Target, the glutaredoxin domain-containing protein of Wuchereria bancrofti: MIQNHQVVLFSKTYCQYSIKLKHLIGKYNIRDKRVMELNLEPDMQLMQDYLKRRTGGIRTVPQLYVNGKFIGDYDTTERKERNGELARVFFRAGITPRRSQLVPHKRKC
Starting binder, a minibinder of 71 residues: NSEEERFNRAFAARVLRERRRRVRRLRERGEGSEAGIKRETRRLFREVAESNPGDEFARRFLRMLRREYLQ

Modelled complex:
Amino acid sequence: MIQNHQVVLFSKTYCQYSIKLKHLIGKYNIRDKRVMELNLEPDMQLMQDYLKRRTGGIRTVPQLYVNGKFIGDYDTTERKERNGELARVFFRAGITPRRSQLVPHKRKC
Amino acid sequence: NSEEERFNRAFAARVLRERRRRVRRLRERGEGSEAGIKRETRRLFREVAESNPGDEFARRFLRMLRREYLQ
Repeated sequence: MIQNHQVVLFSKTYCQYSIKLKHLIGKYNIRDKRVMELNLEPDMQLMQDYLKRRTGGIRTVPQLYVNGKFIGDYDTTERKERNGELARVFFRAGITPRRSQLVPHKRKC
Repeated sequence: NSEEERFNRAFAARVLRERRRRVRRLRERGEGSEAGIKRETRRLFREVAESNPGDEFARRFLRMLRREYLQ
């Protein structure tokens, strides 16, 4: 799973921080993204146990992975976005920010 | 804050969608009695609370939902 996609996000549909992290990474052009909604999986508890083992103790969502490397939960990823680190992580993976706004047009004052 | 309001609306919609999904699955299995639906609804609301610790909107929203669905 984590190795099969460039970007993997473990999520629950009813978790506010999962929703926020989806919105945060939506600022990037990610062509190879898999979102795993654990509450929709038949074996949610086994998936959470797997995440706990892989991270050395974290079974909660969200969890963001890039090229198999654990990047963080929402708080960690948001901090990395603010300090430019997330952009660098994505850039090394060939992922660039969306062009989400037009170049500001100067209007006369 | 309009961005927080959008997240709150998305969250609320997703909780209700998840409940509808679980109720539909119970009915498909022949387990859709009123008692069965309430038991699963109670379980879902506990899971939502546990997945959103410290979230004020989630706490208020769940209090309202419990009153509406679990009387």

Glutaredoxins are small redox enzymes that act on disulfide bonds. The site considered here combines a loop, Lys12 to Cys15, with the helical residues that follow it: Gln16, Tyr17, Ile19, Lys20 and His23. Asn39, Leu40 and Met44, also helical, and Val61, in a loop, complete it. It offers an exposed aromatic ring at Tyr14, a greasy patch at Ile19, and several positive charges.

The starting binder met this surface mainly with its first helix. Its Phe7 lay against the target's Ile19, Lys20 and His23, and its Phe11 against Tyr14 and Gln16. Asn8 hydrogen-bonded to Gln16, Glu18 to Asn39, and the side chain of Arg21 to the backbone of Asn39. Arg14 touched Thr13 and Ile19 but sat near Lys22, a like charge. From the second helix, Leu44, Glu47, Val48 and Ser51 gathered around Tyr14, while the side chain of Asn52, in the loop beyond, hydrogen-bonded to the backbone of Tyr14 and Gln16.

Every structure and every outcome below was computed, not measured in an experiment. Each trial was compared with the reference, the best design up to that point.

Trial 1: phenylalanine 57 to leucine

Phe57 sat in the binder's third helix, at the margin of the interface, where it made only slight contact with the target's Gln16. The replacement kept a greasy side chain but removed the aromatic ring.

The variant was predicted to bind worse, and the reference stayed as it was. The model found no dependable placement for Leu57 against the target. So slight a contact does not explain the loss.

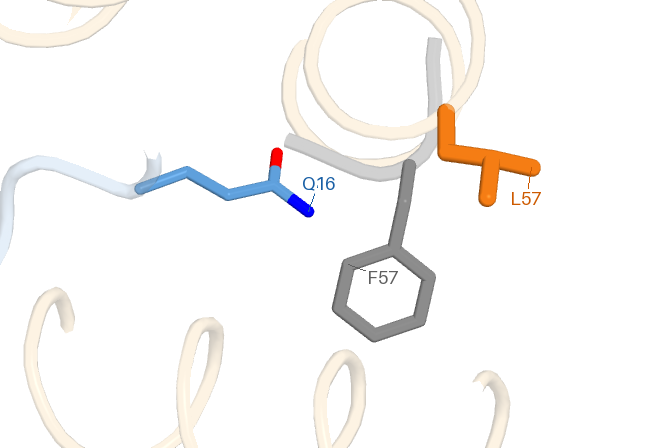
Phenylalanine 57 to leucine, with the old side chain in gray, the new one in orange and the target's Gln16 in blue. Only one of the repeated predictions is pictured each time, with dashes for its possible hydrogen bonds; a bond that most other predictions lack is treated as absent in the text.

Trial 2: glutamate 3 to lysine, phenylalanine 57 to lysine

Two replacements were made together. Glu3, near the start of the first helix, lightly touched the target's His23. Phe57, in the third helix, lightly touched Gln16. Both positions received a long, positively charged side chain.

The modelled interface deteriorated, and the reference was kept. Neither lysine had a reliable position in the prediction. The pair cannot be separated here, and the light contacts that were lost do not account for the result.

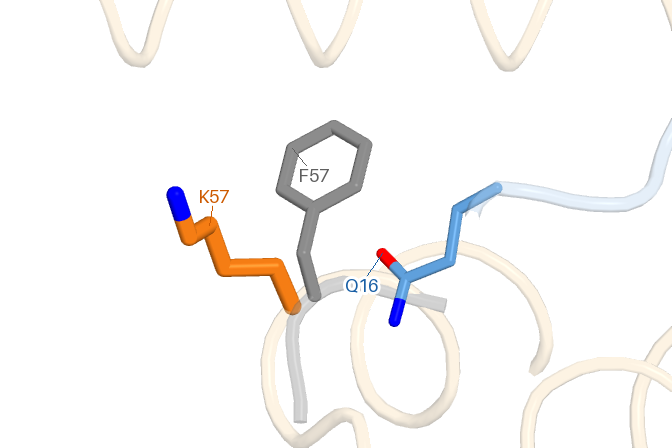
Phenylalanine 57 to lysine, drawn with the target's Gln16.

Trial 3: arginine 39 to glutamate

Arg39 lay in the second helix and had no lasting contact with the target. The replacement reversed its charge from positive to negative.

By the model, this variant was more likely to bind, and it became the new reference, carrying Glu39 forward. Glu39 did not touch the target either, so the contacts offer no explanation for the gain.

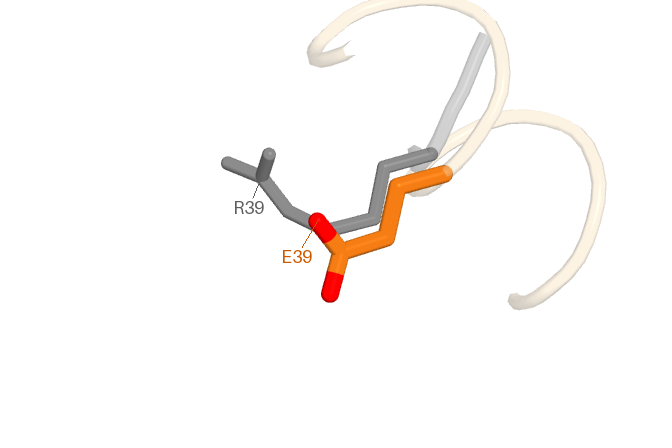
Arginine 39 to glutamate, with no target residue close enough to be drawn.

Trial 4: phenylalanine 7 to asparagine, serine 51 to aspartate

Phe7, in the first helix, covered the target's Ile19, Lys20 and His23. Ser51, at the end of the second helix, hydrogen-bonded to Lys12 and rested on Tyr14. The first replacement exchanged an aromatic ring for a small polar group; the second introduced a negative charge near a lysine.

The modelled interaction became much weaker, and the reference did not change. Neither new side chain could be placed with confidence. Losing the greasy surface of Phe7 may have contributed, but this trial does not separate the two replacements.

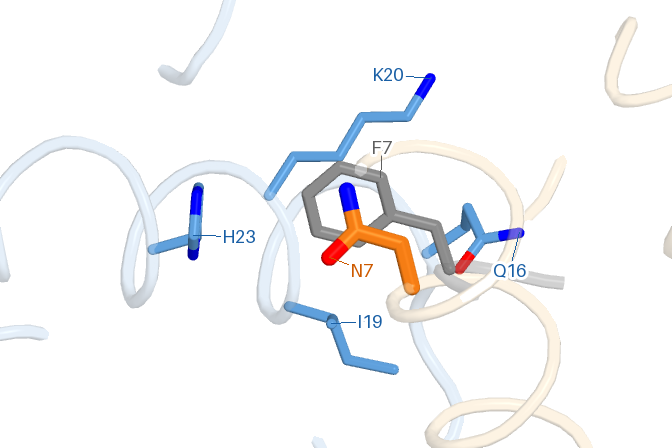
Phenylalanine 7 to asparagine, drawn with the target's Gln16, Ile19, Lys20 and His23.

Trial 5: alanine 10 to arginine, arginine 14 to glycine, arginine 20 to glutamate

All three positions were in the first helix. Ala10 just reached the target's Ile19, Arg14 lay against Thr13, and Arg20 had no lasting contact with the target.

The variant was predicted to bind far better. It became the reference, with Arg10, Gly14 and Glu20 carried forward. Arg10 now lay along Ile19, while Gly14 kept only faint contact with Thr13 and Tyr14. Elsewhere, the binder's Val15 settled against Tyr14, and the backbone of its Pro53 hydrogen-bonded to Tyr17. The longer side chain at position 10 probably covered Ile19 better than alanine had, but the share of each replacement in the gain is unknown.

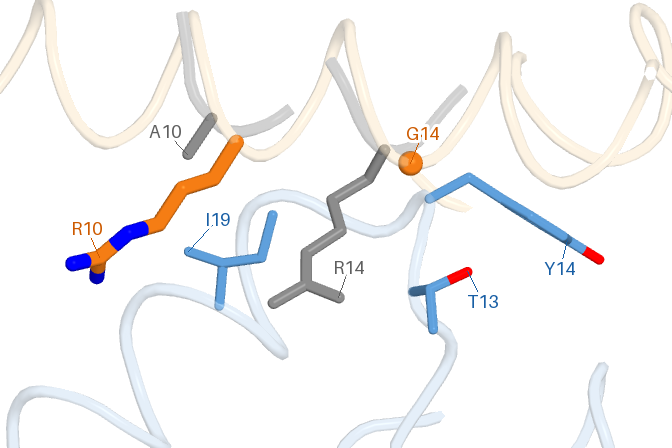
Arginine 14 to glycine and alanine 10 to arginine, drawn with the target's Thr13, Tyr14 and Ile19.

Trial 6: phenylalanine 11 to leucine, asparagine 52 to lysine

Phe11, in the middle of the first helix, packed against the target's Tyr14 and Gln16. The side chain of Asn52, in the loop after the second helix, hydrogen-bonded to the backbone of the same two residues.

By the model, the variant was far less likely to bind, so the reference stood. Leu11 touched Gln16 and Ile19 but no longer Tyr14. Lys52 lay against Tyr17, without the former hydrogen bonds. Phe7 moved from His23 toward Gln16, Asn8 lost its hydrogen bond to Gln16, and Ser51 lost Tyr14; a new hydrogen bond from Asp55 to Gln16 did not make up for this. Tyr14 probably lost an aromatic partner in Phe11, though the damage cannot be divided between the replacements.

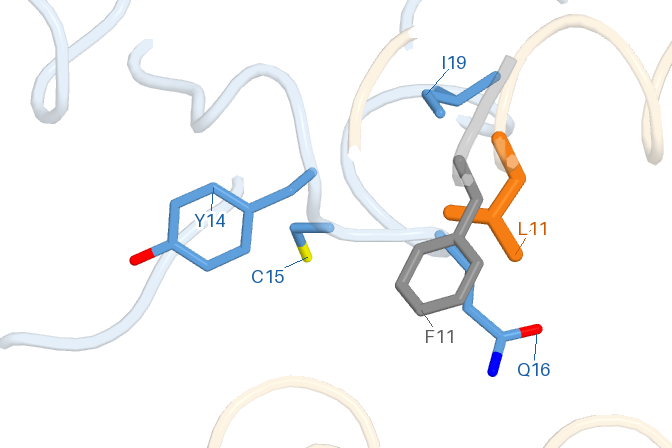
Phenylalanine 11 to leucine, drawn with the target's Tyr14, Cys15, Gln16 and Ile19.

Trial 7: phenylalanine 7 to asparagine

This replacement was now made alone. In the reference, Phe7 still covered the target's Ile19, Lys20 and His23.

The variant was predicted to bind much worse, and Phe7 was retained. Asn7 touched Ile19 and hydrogen-bonded to His23, but its contact with Lys20 was gone. One new hydrogen bond apparently did not repay the loss of a large greasy surface.

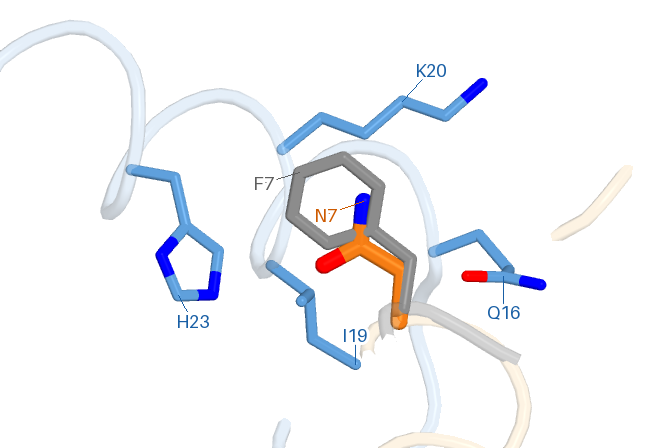
Phenylalanine 7 to asparagine, drawn with the target's Gln16, Ile19, Lys20 and His23.

Trial 8: valine 48 to proline

Val48 lay within the second helix and rested on the target's Tyr14. Proline is also greasy, but its ring restricts the backbone and removes a hydrogen-bond donor that helices normally use.

The modelled interface deteriorated severely, and the reference was unchanged. Pro48 had no trustworthy position against the target. The likely reason is a disturbed helix rather than a lack of greasy character.

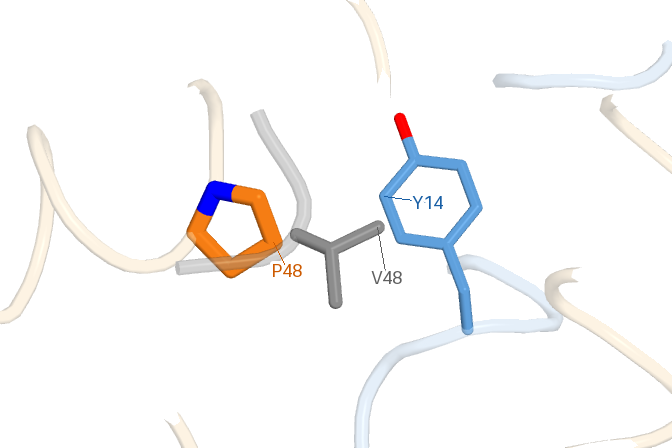
Valine 48 to proline, laid onto the earlier design's pose with the target's Tyr14.

Trial 9: arginine 10 to methionine, phenylalanine 11 to glutamate, arginine 21 to glutamine

Three neighbors along the first helix changed together. Arg10 lay on the target's Ile19, and Phe11 on Tyr14 and Gln16. Arg21 used its side chain to hydrogen-bond to the backbone of Asn39 and also touched Leu40.

The modelled interaction was far weaker, and none of the changes was kept. The prediction gave no clear placement for any of the three new side chains. Putting a charge where Phe11 had met an aromatic ring is a plausible cause, but the trial does not isolate it.

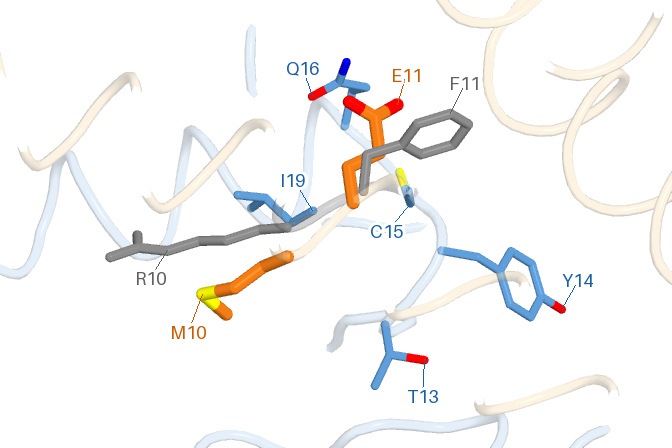
Phenylalanine 11 to glutamate and arginine 10 to methionine, laid onto the earlier design's pose with the target's Thr13, Tyr14, Cys15, Gln16 and Ile19.

Trial 10: serine 51 to glutamate

Ser51 rested on the target's Tyr14 from the end of the second helix. Glutamate is longer and negatively charged, and the target's Lys12 was nearby.

The variant was nonetheless less likely to bind, by the model, and Ser51 remained. Glu51 touched both Lys12 and Tyr14 and formed a salt bridge with Lys12. The listed contacts therefore improved while the prediction fell, and they do not show why.

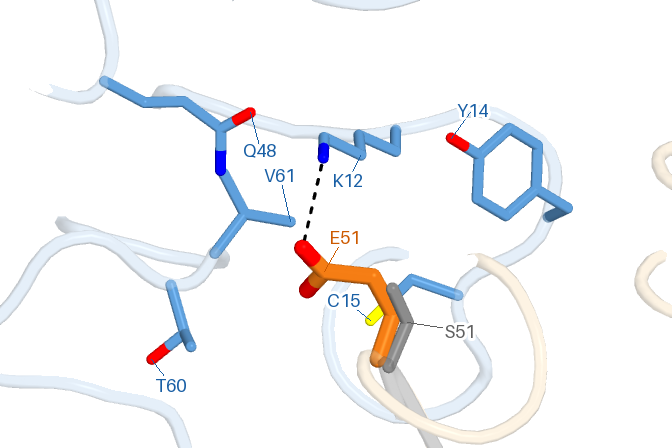
Serine 51 to glutamate, drawn with the target's Lys12, Tyr14, Cys15, Gln48, Thr60 and Val61.

Trial 11: leucine 44 to phenylalanine

Leu44, in the second helix, packed against the target's Tyr14. The replacement put an aromatic ring in place of a branched greasy chain.

The modelled interface improved, and Phe44 was carried forward in a new reference. It met the same residue, Tyr14. A larger, aromatic surface against Tyr14's ring is a reasonable explanation.

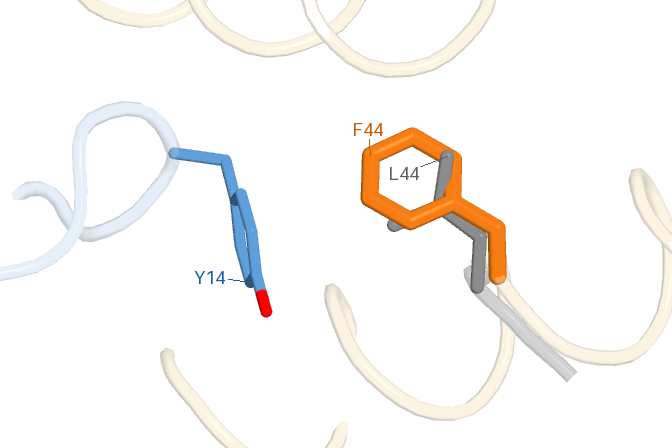
Leucine 44 to phenylalanine, drawn with the target's Tyr14.

Trial 12: valine 15 to alanine, arginine 21 to lysine, phenylalanine 44 to tyrosine

Val15, in the first helix, and Phe44, in the second, both packed on the target's Tyr14. The side chain of Arg21 hydrogen-bonded to the backbone of Asn39 and touched Leu40.

The outcome was a much weaker modelled interaction, and the reference held. Ala15 had only faint contact with Thr13 and Tyr14. Lys21 kept the hydrogen bond to Asn39's backbone but lost Leu40, while Tyr44 still packed on Tyr14. Less greasy surface at position 15 may have mattered, but no single replacement can be blamed.

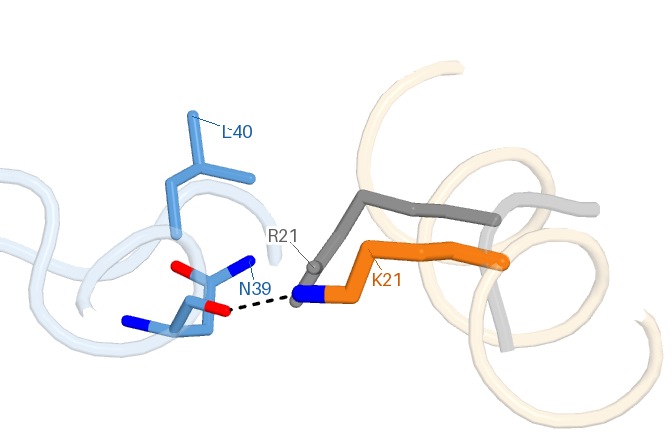
Arginine 21 to lysine, drawn with the target's Asn39 and Leu40.

Trial 13: glycine 36 to alanine, serine 51 to aspartate

Gly36, in the second helix, had no lasting contact with the target, while Ser51 rested on Tyr14. Aspartate brought a negative charge toward Lys12 on a shorter side chain than glutamate's.

Predicted binding was essentially unchanged, so the reference was not replaced. Ala36 still touched nothing on the target. Asp51 contacted Tyr14 and Lys12 and formed a salt bridge with Lys12, but the binder's Glu47 lost its hydrogen bond to Tyr14. These changes may have offset each other.

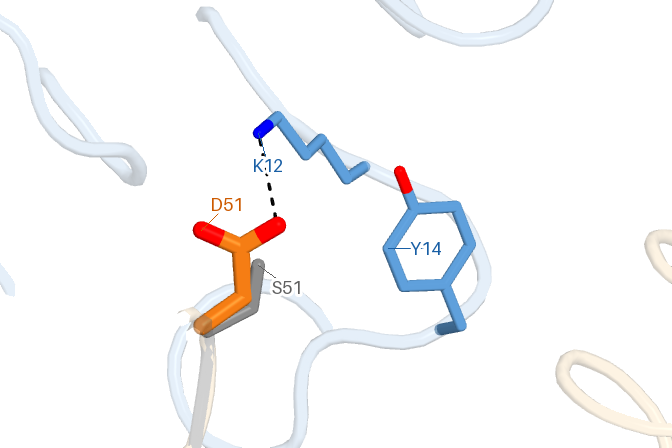
Serine 51 to aspartate, drawn with the target's Lys12 and Tyr14.

Trial 14: glutamate 4 to glutamine, phenylalanine 11 to arginine

Glu4, near the start of the first helix, formed a salt bridge with the target's Lys20. Phe11 packed on Tyr14 and Gln16. The first replacement removed a negative charge, and the second put a positive one in place of an aromatic ring.

The variant was predicted to bind far worse, leaving the reference in place. Neither new side chain was confidently positioned. The lost salt bridge and the lost aromatic surface could both have contributed.

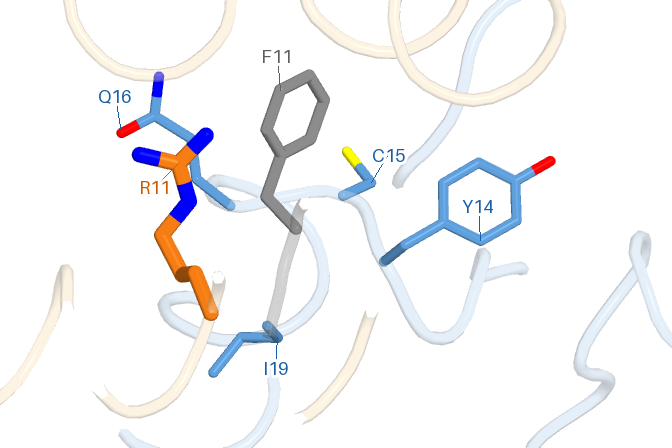
Phenylalanine 11 to arginine, drawn with the target's Tyr14, Cys15, Gln16 and Ile19.

Trial 15: phenylalanine 7 to asparagine

The replacement was tested again, now beside Phe44. In this reference, Phe7 packed against the target's Lys20 and His23.

The modelled interaction weakened plainly, though not as drastically as before, and Phe7 stayed. Asn7 touched Ile19 but neither Lys20 nor His23. Its small polar side chain probably covered too little of the surface.

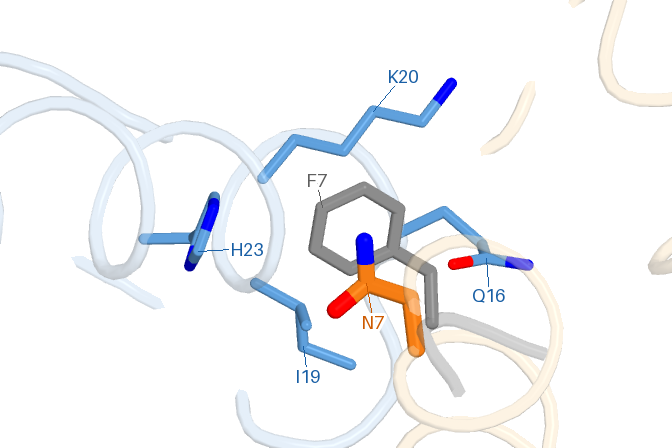
Phenylalanine 7 to asparagine, drawn with the target's Gln16, Ile19, Lys20 and His23.

Trial 16: phenylalanine 11 to lysine, glycine 14 to lysine

Phe11 packed on the target's Tyr14 and Gln16, while Gly14 lightly touched Thr13 and Tyr14. Both replacements brought a positive charge to the middle of the first helix.

By the model, binding became far less likely, and the reference was retained. Neither lysine took up a well-defined position. Added positive charge near the target's own lysines may have been unfavorable, along with the loss of the ring at position 11.

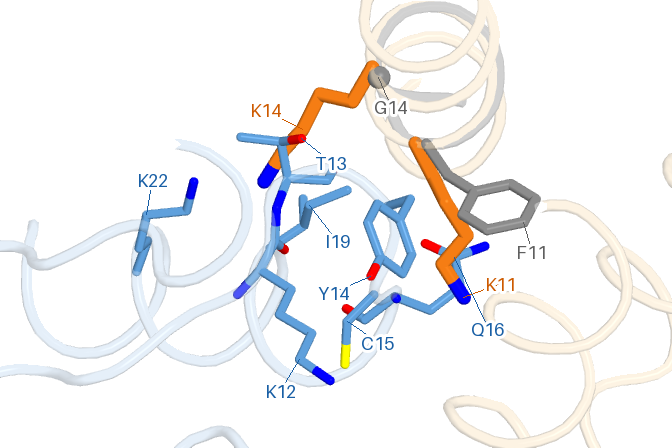
Phenylalanine 11 to lysine and glycine 14 to lysine, laid onto the earlier design's pose with the target's Lys12, Thr13, Tyr14, Cys15, Gln16, Ile19 and Lys22.

Trial 17: serine 51 to asparagine, methionine 64 to glutamate

Ser51 rested on the target's Tyr14. Met64, in the third helix, had no lasting contact with the target. One replacement was polar but uncharged, and the other added a negative charge.

The pair was predicted to bind better, and both Asn51 and Glu64 entered the new reference. Asn51 still packed on Tyr14 and also hydrogen-bonded to Lys12; Glu64 touched nothing on the target. The new hydrogen bond is a plausible source of the gain, but Glu64's part remains unknown.

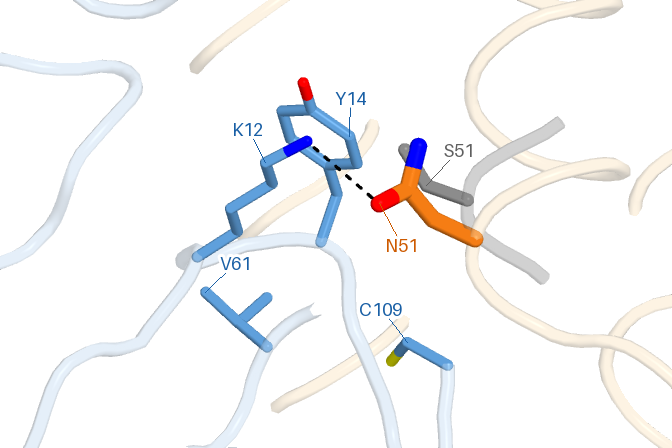
Serine 51 to asparagine, drawn with the target's Lys12, Tyr14, Val61 and Cys109.

Trial 18: valine 48 to threonine

Val48 packed on the target's Tyr14 from the second helix. Threonine is close to valine in size but carries a hydroxyl group.

The model saw practically no difference, and Val48 was kept. Thr48 also packed on Tyr14, although the binder's Glu3 lost its hydrogen bond to His23. Similar size probably explains why the replacement was tolerated.

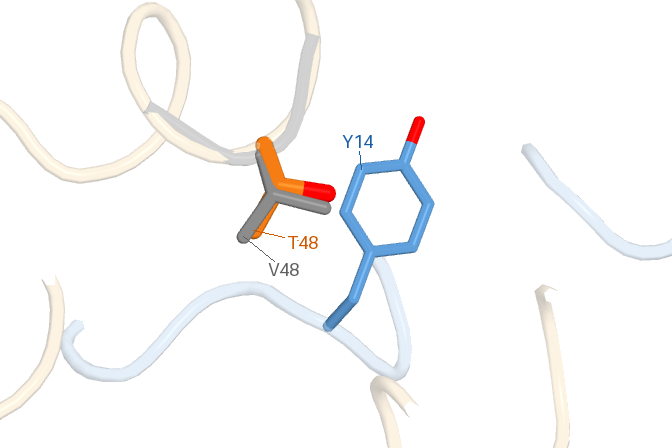
Valine 48 to threonine, drawn with the target's Tyr14.

Trial 19: arginine 10 to leucine

Arg10, in the first helix, lay along the target's Ile19. Leucine gave up the charge but kept a sizeable greasy side chain.

Predicted binding stayed about level, and the reference kept Arg10. Leu10 also packed on Ile19, which suggests that covering this residue matters more here than carrying a charge.

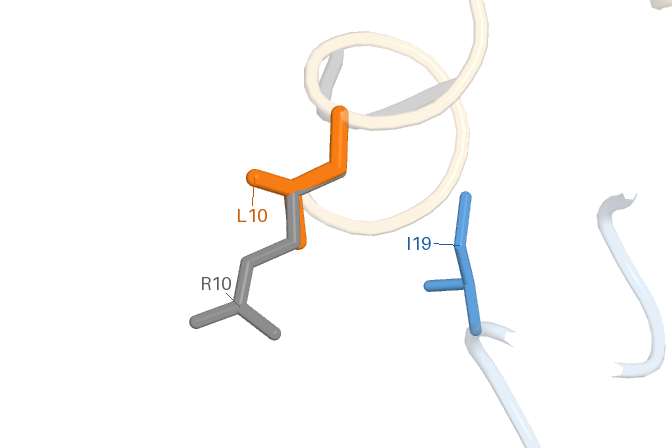
Arginine 10 to leucine, drawn with the target's Ile19.

The best design overall was the one from trial 17, predicted to bind far better than the starting binder. It carried Arg10, Gly14, Glu20, Glu39, Phe44, Asn51 and Glu64.

Final binder: NSEEERFNRRFAAGVLRERERRVRRLRERGEGSEAGIKEETRRFFREVAENNPGDEFARRFLRELRREYLQ

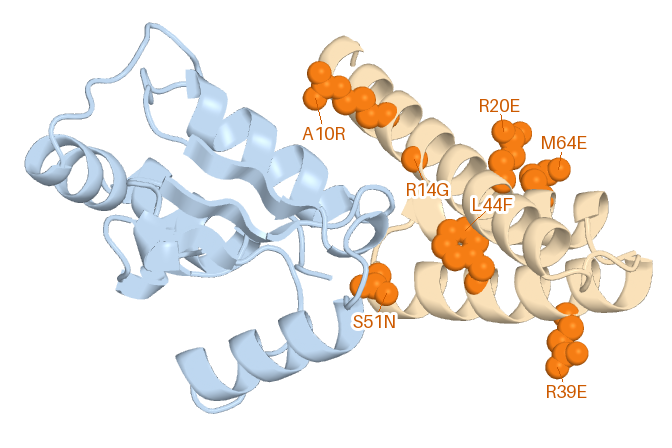
The whole final complex, with the target in pale blue, the binder in pale orange, and the side chains that differ from the start as orange spheres.

What this target wants from a binder

The predictions favor a first helix that presents aromatic side chains to the target. Phenylalanine at position 7 covers Ile19, Lys20 and His23, and asparagine there was worse even when tested alone. Phenylalanine at position 11 meets Tyr14 and Gln16. Leucine, glutamate, arginine and lysine all accompanied large losses there, but always alongside other replacements, so the case is strong rather than closed. Position 10 needs reach over Ile19, which arginine and leucine supplied about equally well.

Around Tyr14, the predictions favor phenylalanine at position 44 and a valine-sized side chain at position 48, where proline should be avoided. Valine at position 15 also packs there, though its own importance was not isolated. At position 51, asparagine is the best-supported choice, with the caveat that it arrived with Glu64. Acidic side chains there did not improve predicted binding, even when they paired with Lys12.

Polar contacts complete the interface: Asn8 with Gln16, Glu18 with Asn39, Arg21 with the backbone of Asn39, and Asn52 with the backbone of Tyr14 and Gln16. Glu4 facing Lys20 also seems worth keeping, though it was never tested by itself.

The predictions advise against exchanging the aromatic residues at positions 7 and 11 for small or charged ones, and against adding positive charge beside the target's lysines without a clear contact in return. They also favor leaving Phe57 alone, for reasons the contacts do not reveal. The gain from Glu39, which touches nothing on the target, is a reminder that contacts do not tell the whole story.